A binder for this site on the DUF3168 domain-containing protein from Nocardia faces a mixed chemical problem. Small nonpolar side chains on a helix and a strand offer shallow surfaces to cover, while the neighbouring loops expose aspartates and backbone groups that are costly to remove from water without polar partners. All structures here were modelled, so every effect on binding is a prediction rather than a measurement.

Target sequence: MWPDSEAVVVALLDPIAYADTVIDEKTPLPCYQVNRVGGTDDGVTDRPVLQVAAFAATRAQAWTLAEQARRAILTSPGTSVAGVLVDNAQTAIGHQQIPEIDPDDRRVISSYVLSFRELST

Starting binder: SPQRAREDMLNEALLRFWRRQLERAIAEGDLDLFEYAMERVASYARAVRRAEFRERFLDLIREFAPYYEELASQ

The predicted pose of the binder on its target:
């Protein structure tokens, strides 16, 4: 069984800031919210699309946090997580802010496509 | 080695993340999340190559297993 793709991305971001799949008003800033928002599956390889939202106290801090996450994800190929190799990582949608989302929200959102390969034991 | 240290750090992050999911499931009475999280942790215990982390994932299962009956009865 493959590890959950959301958990993998959370683990990659954990050294930078708190990361989880659920964020609420009590979550300390800065933080990341990670959710699978799509992907394709050919019966052999899962290619999830992971959305990463970076939340911080200021707009500038949110952009910095988002760039740190992008680097962590895009340099992850070759990394083993729970016996599973991150085989590929690509940006699906680059950093953006969405003005119609909650105006008190200091978030920068991006999306990534990952693929995984099981390592031989 | 730097690679081993990186893998250890990621396994630590996985342990922290799944503990949070189990705690959340108990607090919210969410049996579906509880079962899902327990299965993921069990999968990691089977897949991880380092004996230390295998035992830590297994310990997490043992710690939370008693809550299953309580959640299932709600």
């Amino acid at each position: 069984m493959w590890p959950d793709s959301e958990a993998v991305v959370v683990a990659l971001l954990d050294p930078i800031a708190y990361a989880d799949t659920v964020i609420d008003e009590k979550t300390p800033l800065p933080c990341y919210q990670v959710n699978r928002v799509g992907g394709t599956d050919d019966g052999v390889t899962d290619r999830p699309v992971l959305q990463v939202a970076a939340f911080a106290a200021t707009r500038a801090q949110a952009w910095t946090l988002a760039e740190q996450a992008r680097r962590a994800i895009l340099t992850s190929p070759g990394t083993s997580v729970a016996g599973v190799l991150v085989d590929n990582a690509q940006t699906a949608i680059g950093h953006q802010q969405i003005p119609e989302i909650d105006p008190d929200d200091r978030r920068v959102i991006s999306s990534y496509v990952l693929s995984f390969r099981e390592l031989s034991t | 080695s730097p690679q081993r240290a990186r893998e250890d750090m990621l396994n630590e992050a996985l342990l922290r993340f799944w503990r949070r999911q189990l705690e959340r499931a108990i607090a919210e009475g969410d049996l579906d999340l509880f079962e899902y999280a327990m299965e993921r942790v069990a999968s990691y215990a089977r897949a991880v190559r380092r004996a230390e982390f295998r035992e830590r994932f297994l310990d997490l299962i043992r710690e939370f297993a008693p809550y299953y009956e309580e959640l299932a009865s709600q």

The binder, a 74-residue miniprotein, lay against the site with its first two helices. Each round made one replacement in the running best, initially this starting design.

## Round 1: Y36I

Tyr36, on the binder's second helix, hydrogen-bonded to the target's Asp4. With isoleucine there, predicted binding was greatly reduced, and no reliable pose emerged. Isoleucine has neither the reach nor the hydroxyl of tyrosine, so it probably left the carboxylate short of a partner.

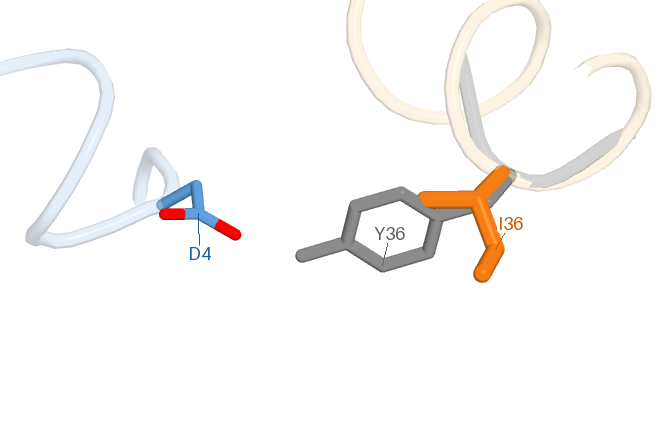
Y36I beside target Asp4, overlaid on the earlier pose, with the old side chain gray, the new one orange and target residues blue. In every panel, a dashed line is a polar contact in that particular model; the text counts only contacts that most of the models share.

## Round 2: Y44K

Further along that helix, Tyr44 rested against the target's Pro3 and Ala82. The lysine variant scored far below the running best and could not be placed with confidence. A flexible, charged chain is likely a poor substitute for a flat ring over these nonpolar residues.

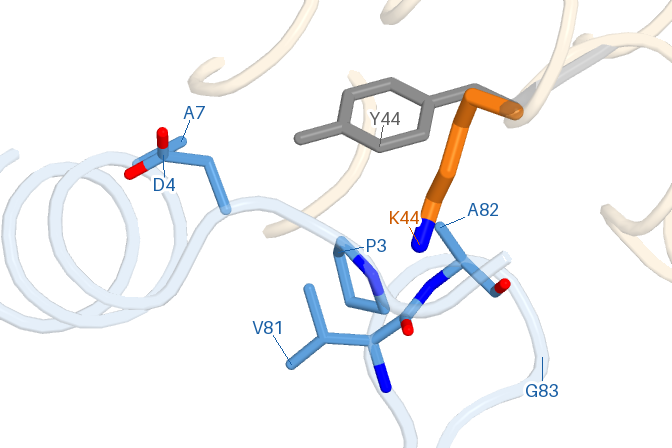
Y44K near target Pro3, Val81 and Ala82, overlaid on the earlier pose.

## Round 3: R40G

The binder's Arg40 lay against the target's Met1 and Asp4 and hydrogen-bonded to the backbone of Trp2. Glycine was predicted to be very harmful, leaving the docking uncertain. Removing the side chain presumably sacrificed those contacts, and glycine may also have loosened the second helix.

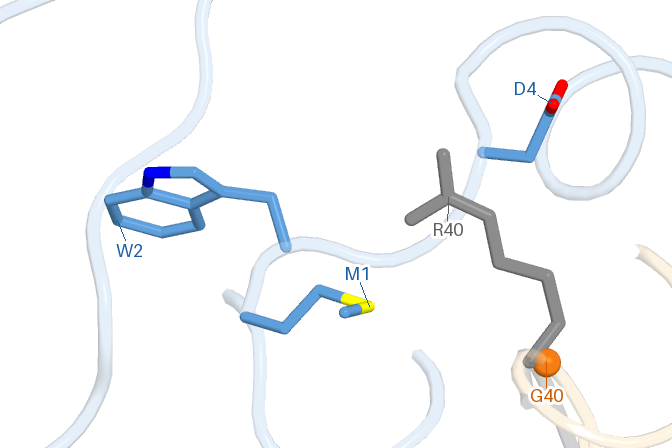
R40G near target Met1, Trp2 and Asp4, overlaid on the earlier pose.

## Round 4: E7I

Glu7, early in the binder's first helix, touched the target's Ser80. Isoleucine was predicted to diminish binding sharply, and the model settled on no dependable arrangement. A branched hydrocarbon may suit this polar spot on the strand less well than a carboxylate.

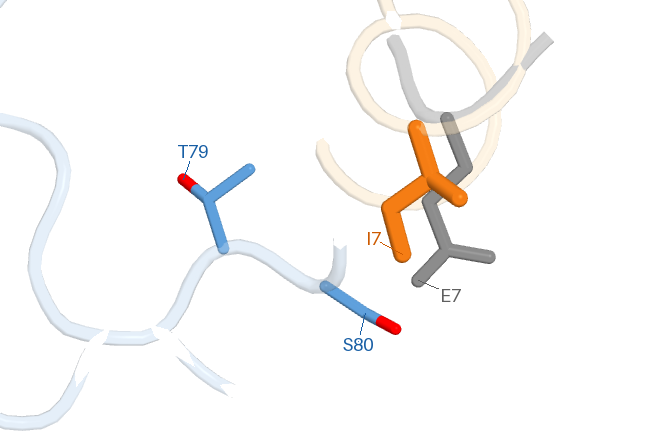
E7I near target Thr79 and Ser80, overlaid on the earlier pose.

## Round 5: N11S

Asn11, on the first helix, only grazed the target's Ala82. Serine improved predicted binding, and this variant became the running best. Ser11 also made only glancing contact, but the binder's Val48 now packed against Ala82. The smaller side chain may have let that target loop nestle closer.

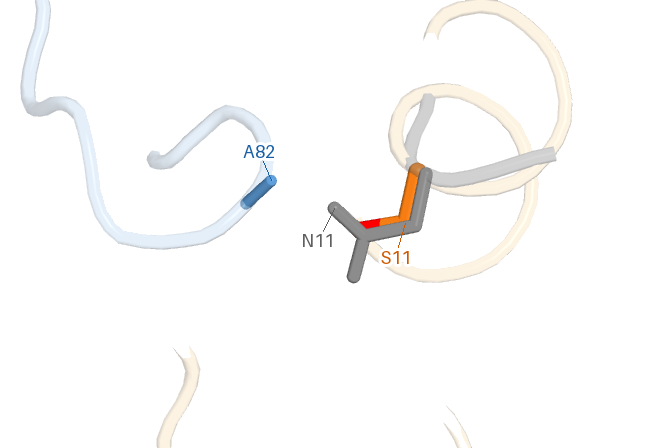
N11S beside target Ala82.

## Round 6: R20S

The binder's Arg20 lay against the target's Tyr18, hydrogen-bonded to it and to the Ala19 backbone, and formed a salt bridge with Asp20. Serine scored far below the running best, with no trustworthy pose. Short and neutral, it probably could neither span this loop nor balance its charge.

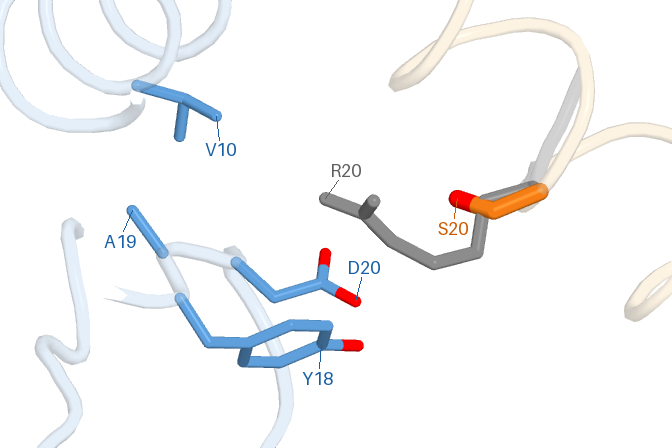
R20S near target Tyr18, Ala19 and Asp20, overlaid on the earlier pose.

## Round 7: R24Y

One helical turn later, Arg24 also formed a salt bridge with the target's Asp20 and touched Val22. Predicted binding fell steeply with tyrosine. The ring made no lasting contact with the target, suggesting that a neutral aromatic could not stand in for a long, positive side chain.

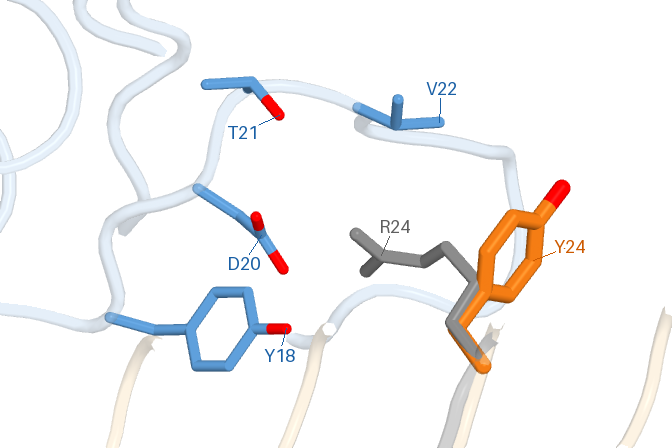
R24Y near target Asp20, Thr21 and Val22.

## Round 8: L14D

The binder's Leu14 sat on the target's Ala7, Ala11 and Val81. Aspartate was predicted to be severely harmful, and no convincing complex formed in the model. Burying a charge against this nonpolar patch would likely cost its surrounding water and return little.

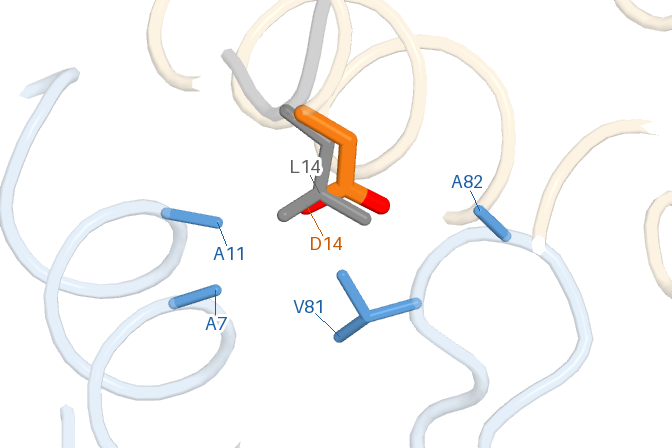
L14D near target Ala7, Ala11 and Val81, overlaid on the earlier pose.

## Round 9: E7L

In the running best, Glu7 both touched the target's Ser80 and hydrogen-bonded to its backbone. Leucine greatly reduced predicted binding and left the pose unresolved. Neither leucine nor isoleucine can hydrogen-bond through its side chain, so polarity seems the likelier issue than where the chain branches.

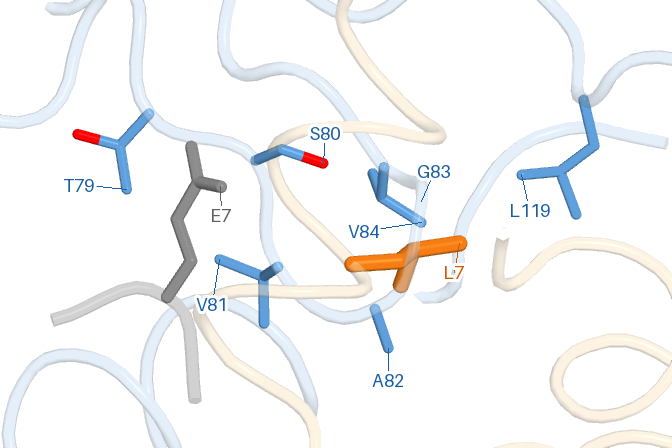
E7L near target Thr79, Ser80 and Val81, overlaid on the earlier pose.

## Round 10: L14W

This replacement put tryptophan where the binder's Leu14 covered the target's Ala7, Ala11 and Val81. It scored far below the running best, with no credible docking. The large ring probably did not fit. Taken with aspartate, this suggested that both size and nonpolar character mattered.

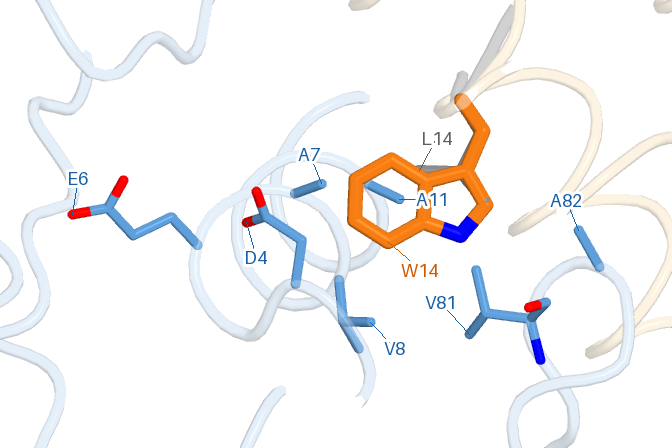
L14W near target Ala7, Ala11 and Val81, overlaid on the earlier pose.

## Round 11: R20K

Lysine took the place of Arg20, the binder's link to the target's Tyr18, Ala19 and Asp20. Predicted binding was reduced, though less than with serine. Lys20 kept the salt bridge and backbone hydrogen bond and packed against Tyr18 and Asp20, but no longer hydrogen-bonded to Tyr18. Elsewhere, the binder's Tyr36 gained packing against the target's Asp4, while Arg40 lost it and Glu7 stopped packing against Ser80. Charge and length apparently supplied part of arginine's value, and its broad hydrogen-bonding tip perhaps the rest.

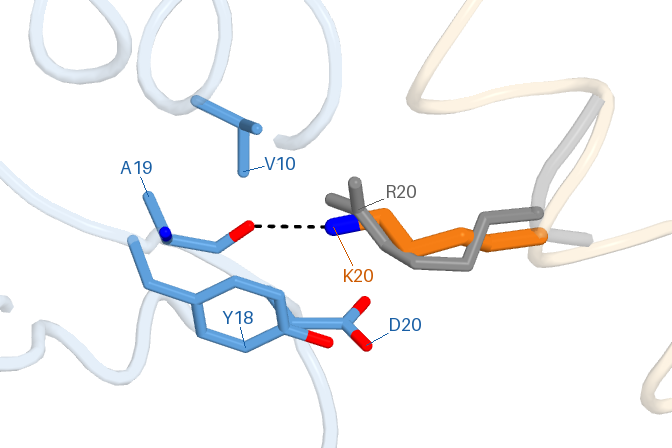
R20K near target Tyr18, Ala19 and Asp20.

## Round 12: A47G

Ala47, at the end of the binder's second helix, brushed the target's Ala82 and Gly83. Glycine was predicted to boost binding and joined Ser11 in the running best. The contacts stayed just as faint and did not explain the gain, although extra room or backbone freedom may have helped.

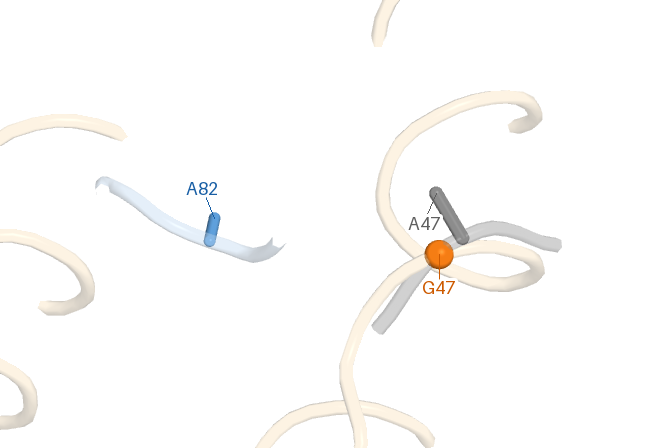
A47G beside target Ala82.

## Round 13: R40I

Isoleucine replaced the binder's Arg40, which still engaged the target's Met1, Trp2 backbone and Asp4. The predicted harm was large, and the binder's placement became uncertain. Together with glycine, this implied that nonpolar bulk was not enough, and that arginine's reach and polar tip counted.

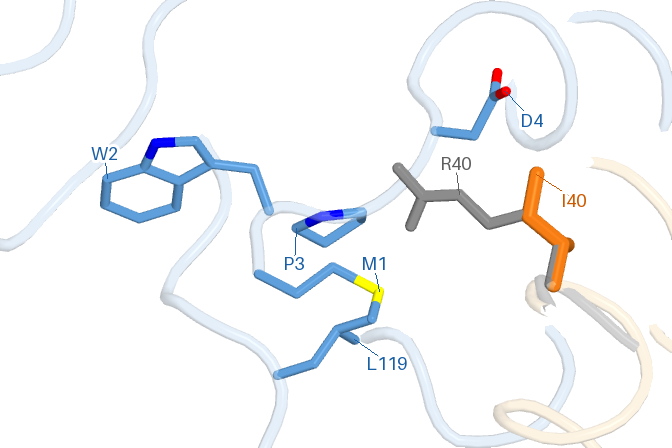
R40I near target Met1, Trp2 and Asp4, overlaid on the earlier pose.

## Round 14: R24L

Leucine went in for the binder's Arg24, which paired with the target's Asp20 and leaned on Val22. The variant scored far below the running best and had no well-defined pose. Leucine might suit a valine neighbour, but like tyrosine it cannot form the salt bridge, the likely common cause.

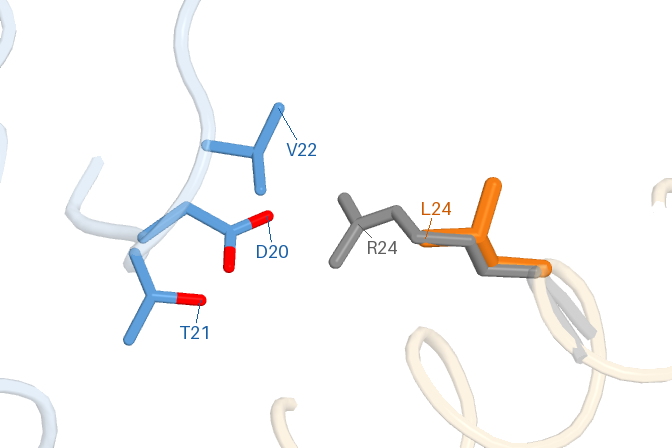
R24L near target Asp20 and Val22, overlaid on the earlier pose.

## Round 15: S73G

Ser73, near the end of the binder's third helix, had no persistent target contact. Glycine was predicted to diminish binding. It too stayed clear of the target, but the binder's Phe57 lost its packing against the target's Ala82, hinting at an indirect effect through that helix.

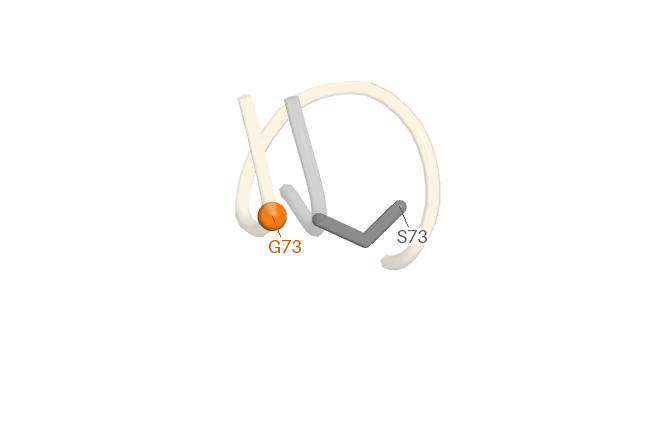
S73G, with no target residue close enough to draw.

## Round 16: D59A

Asp59, also on the third helix, likewise lay away from the interface. With alanine, predicted binding was much reduced. The new residue did not engage the target either, so the contacts offered no explanation.

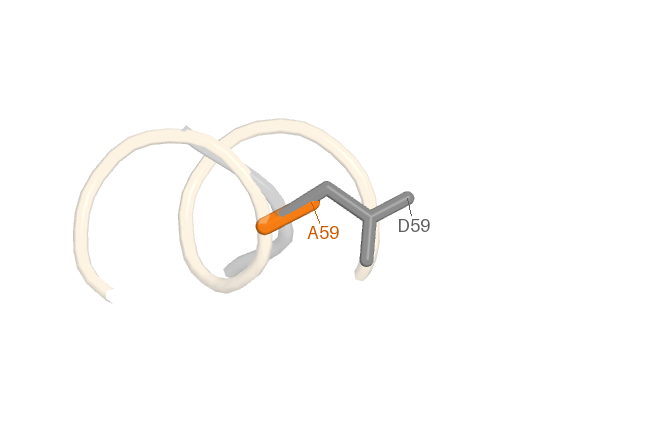
D59A, with no target residue near enough to appear.

## Round 17: R16W

Arg16, on the binder's first helix, formed a salt bridge with the target's Asp14. Tryptophan was predicted to be highly harmful, and the model found no secure pose. Losing the charge pair was a plausible cause, though the ring's bulk could have contributed.

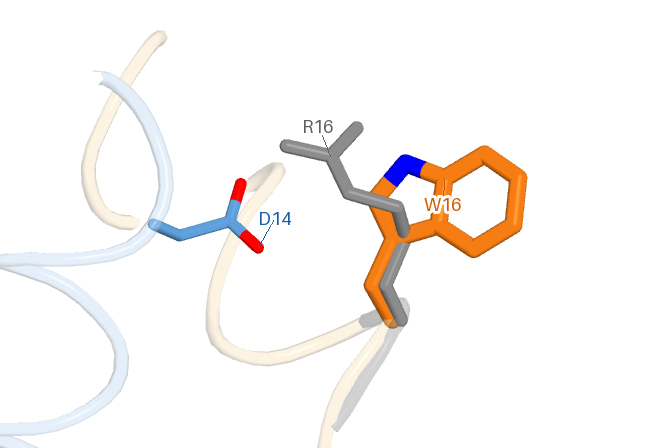
R16W beside target Asp14, overlaid on the earlier pose.

## Round 18: S11T

The binder's Ser11 lightly touched the target's Ala82. Threonine scored below the running best, even though it packed against Ala82 and hydrogen-bonded to its backbone. Since asparagine had also trailed serine, small size may have mattered more here than added contact.

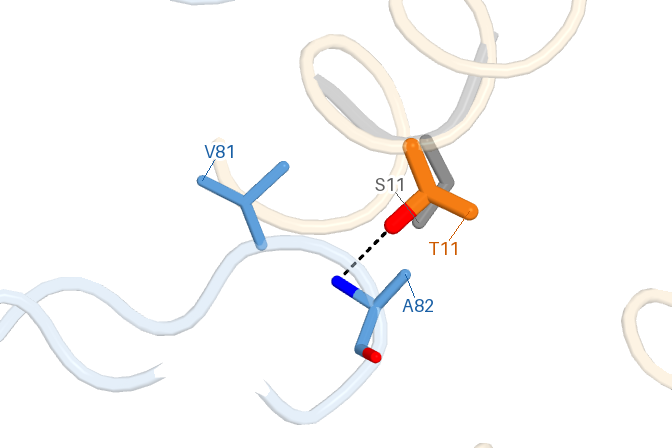
S11T near target Val81 and Ala82.

## Round 19: E39D

Glu39, on the binder's second helix, by now only skimmed the target's Met1. Aspartate reduced predicted binding while keeping a similarly marginal contact, so the interface gave no clear reason. Aspartate's weaker tendency to form helices was one possibility.

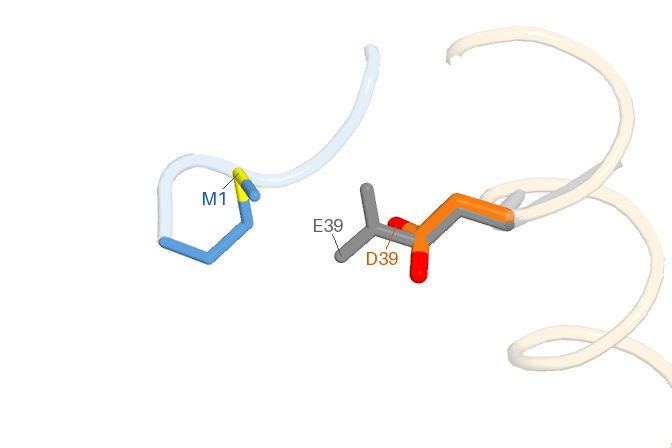
E39D beside target Met1.

## What the target wants

The overall best carried N11S and A47G, scored far above the start in predicted binding, and had a confidently modelled interface.

Final binder: SPQRAREDMLSEALLRFWRRQLERAIAEGDLDLFEYAMERVASYARGVRRAEFRERFLDLIREFAPYYEELASQ

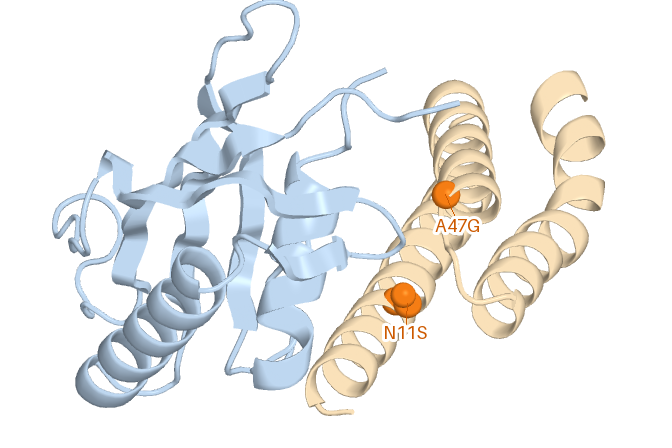
The final complex, with the target pale blue, the binder pale orange and the side chains that differ from the start as orange spheres.

The predictions favor a nonpolar centre surrounded by long polar side chains. At the centre, binder position 14 called for a medium hydrophobic residue such as leucine over the target's Ala7, Ala11 and Val81, flanked by the binder's untested Leu10, Phe17 and Trp18. The target's Ala82 was covered by the binder's Tyr44, Val48 and Phe57, with small residues preferred nearby: serine at 11 and glycine at 47.

Around that centre, the models favored binder arginines at 16 for the target's Asp14, at 20 and 24 for its Asp20 loop, and at 40 for its N-terminus. The binder's Tyr36 supplied a hydroxyl for the target's Asp4, and Glu7 a polar partner for Ser80.

The predictions argue against trading these polar groups for hydrophobic or tiny side chains, putting charge at 14 or 44, or crowding 11 and 14. They also caution against assuming that a similar residue, an added contact or a change away from the interface will be harmless.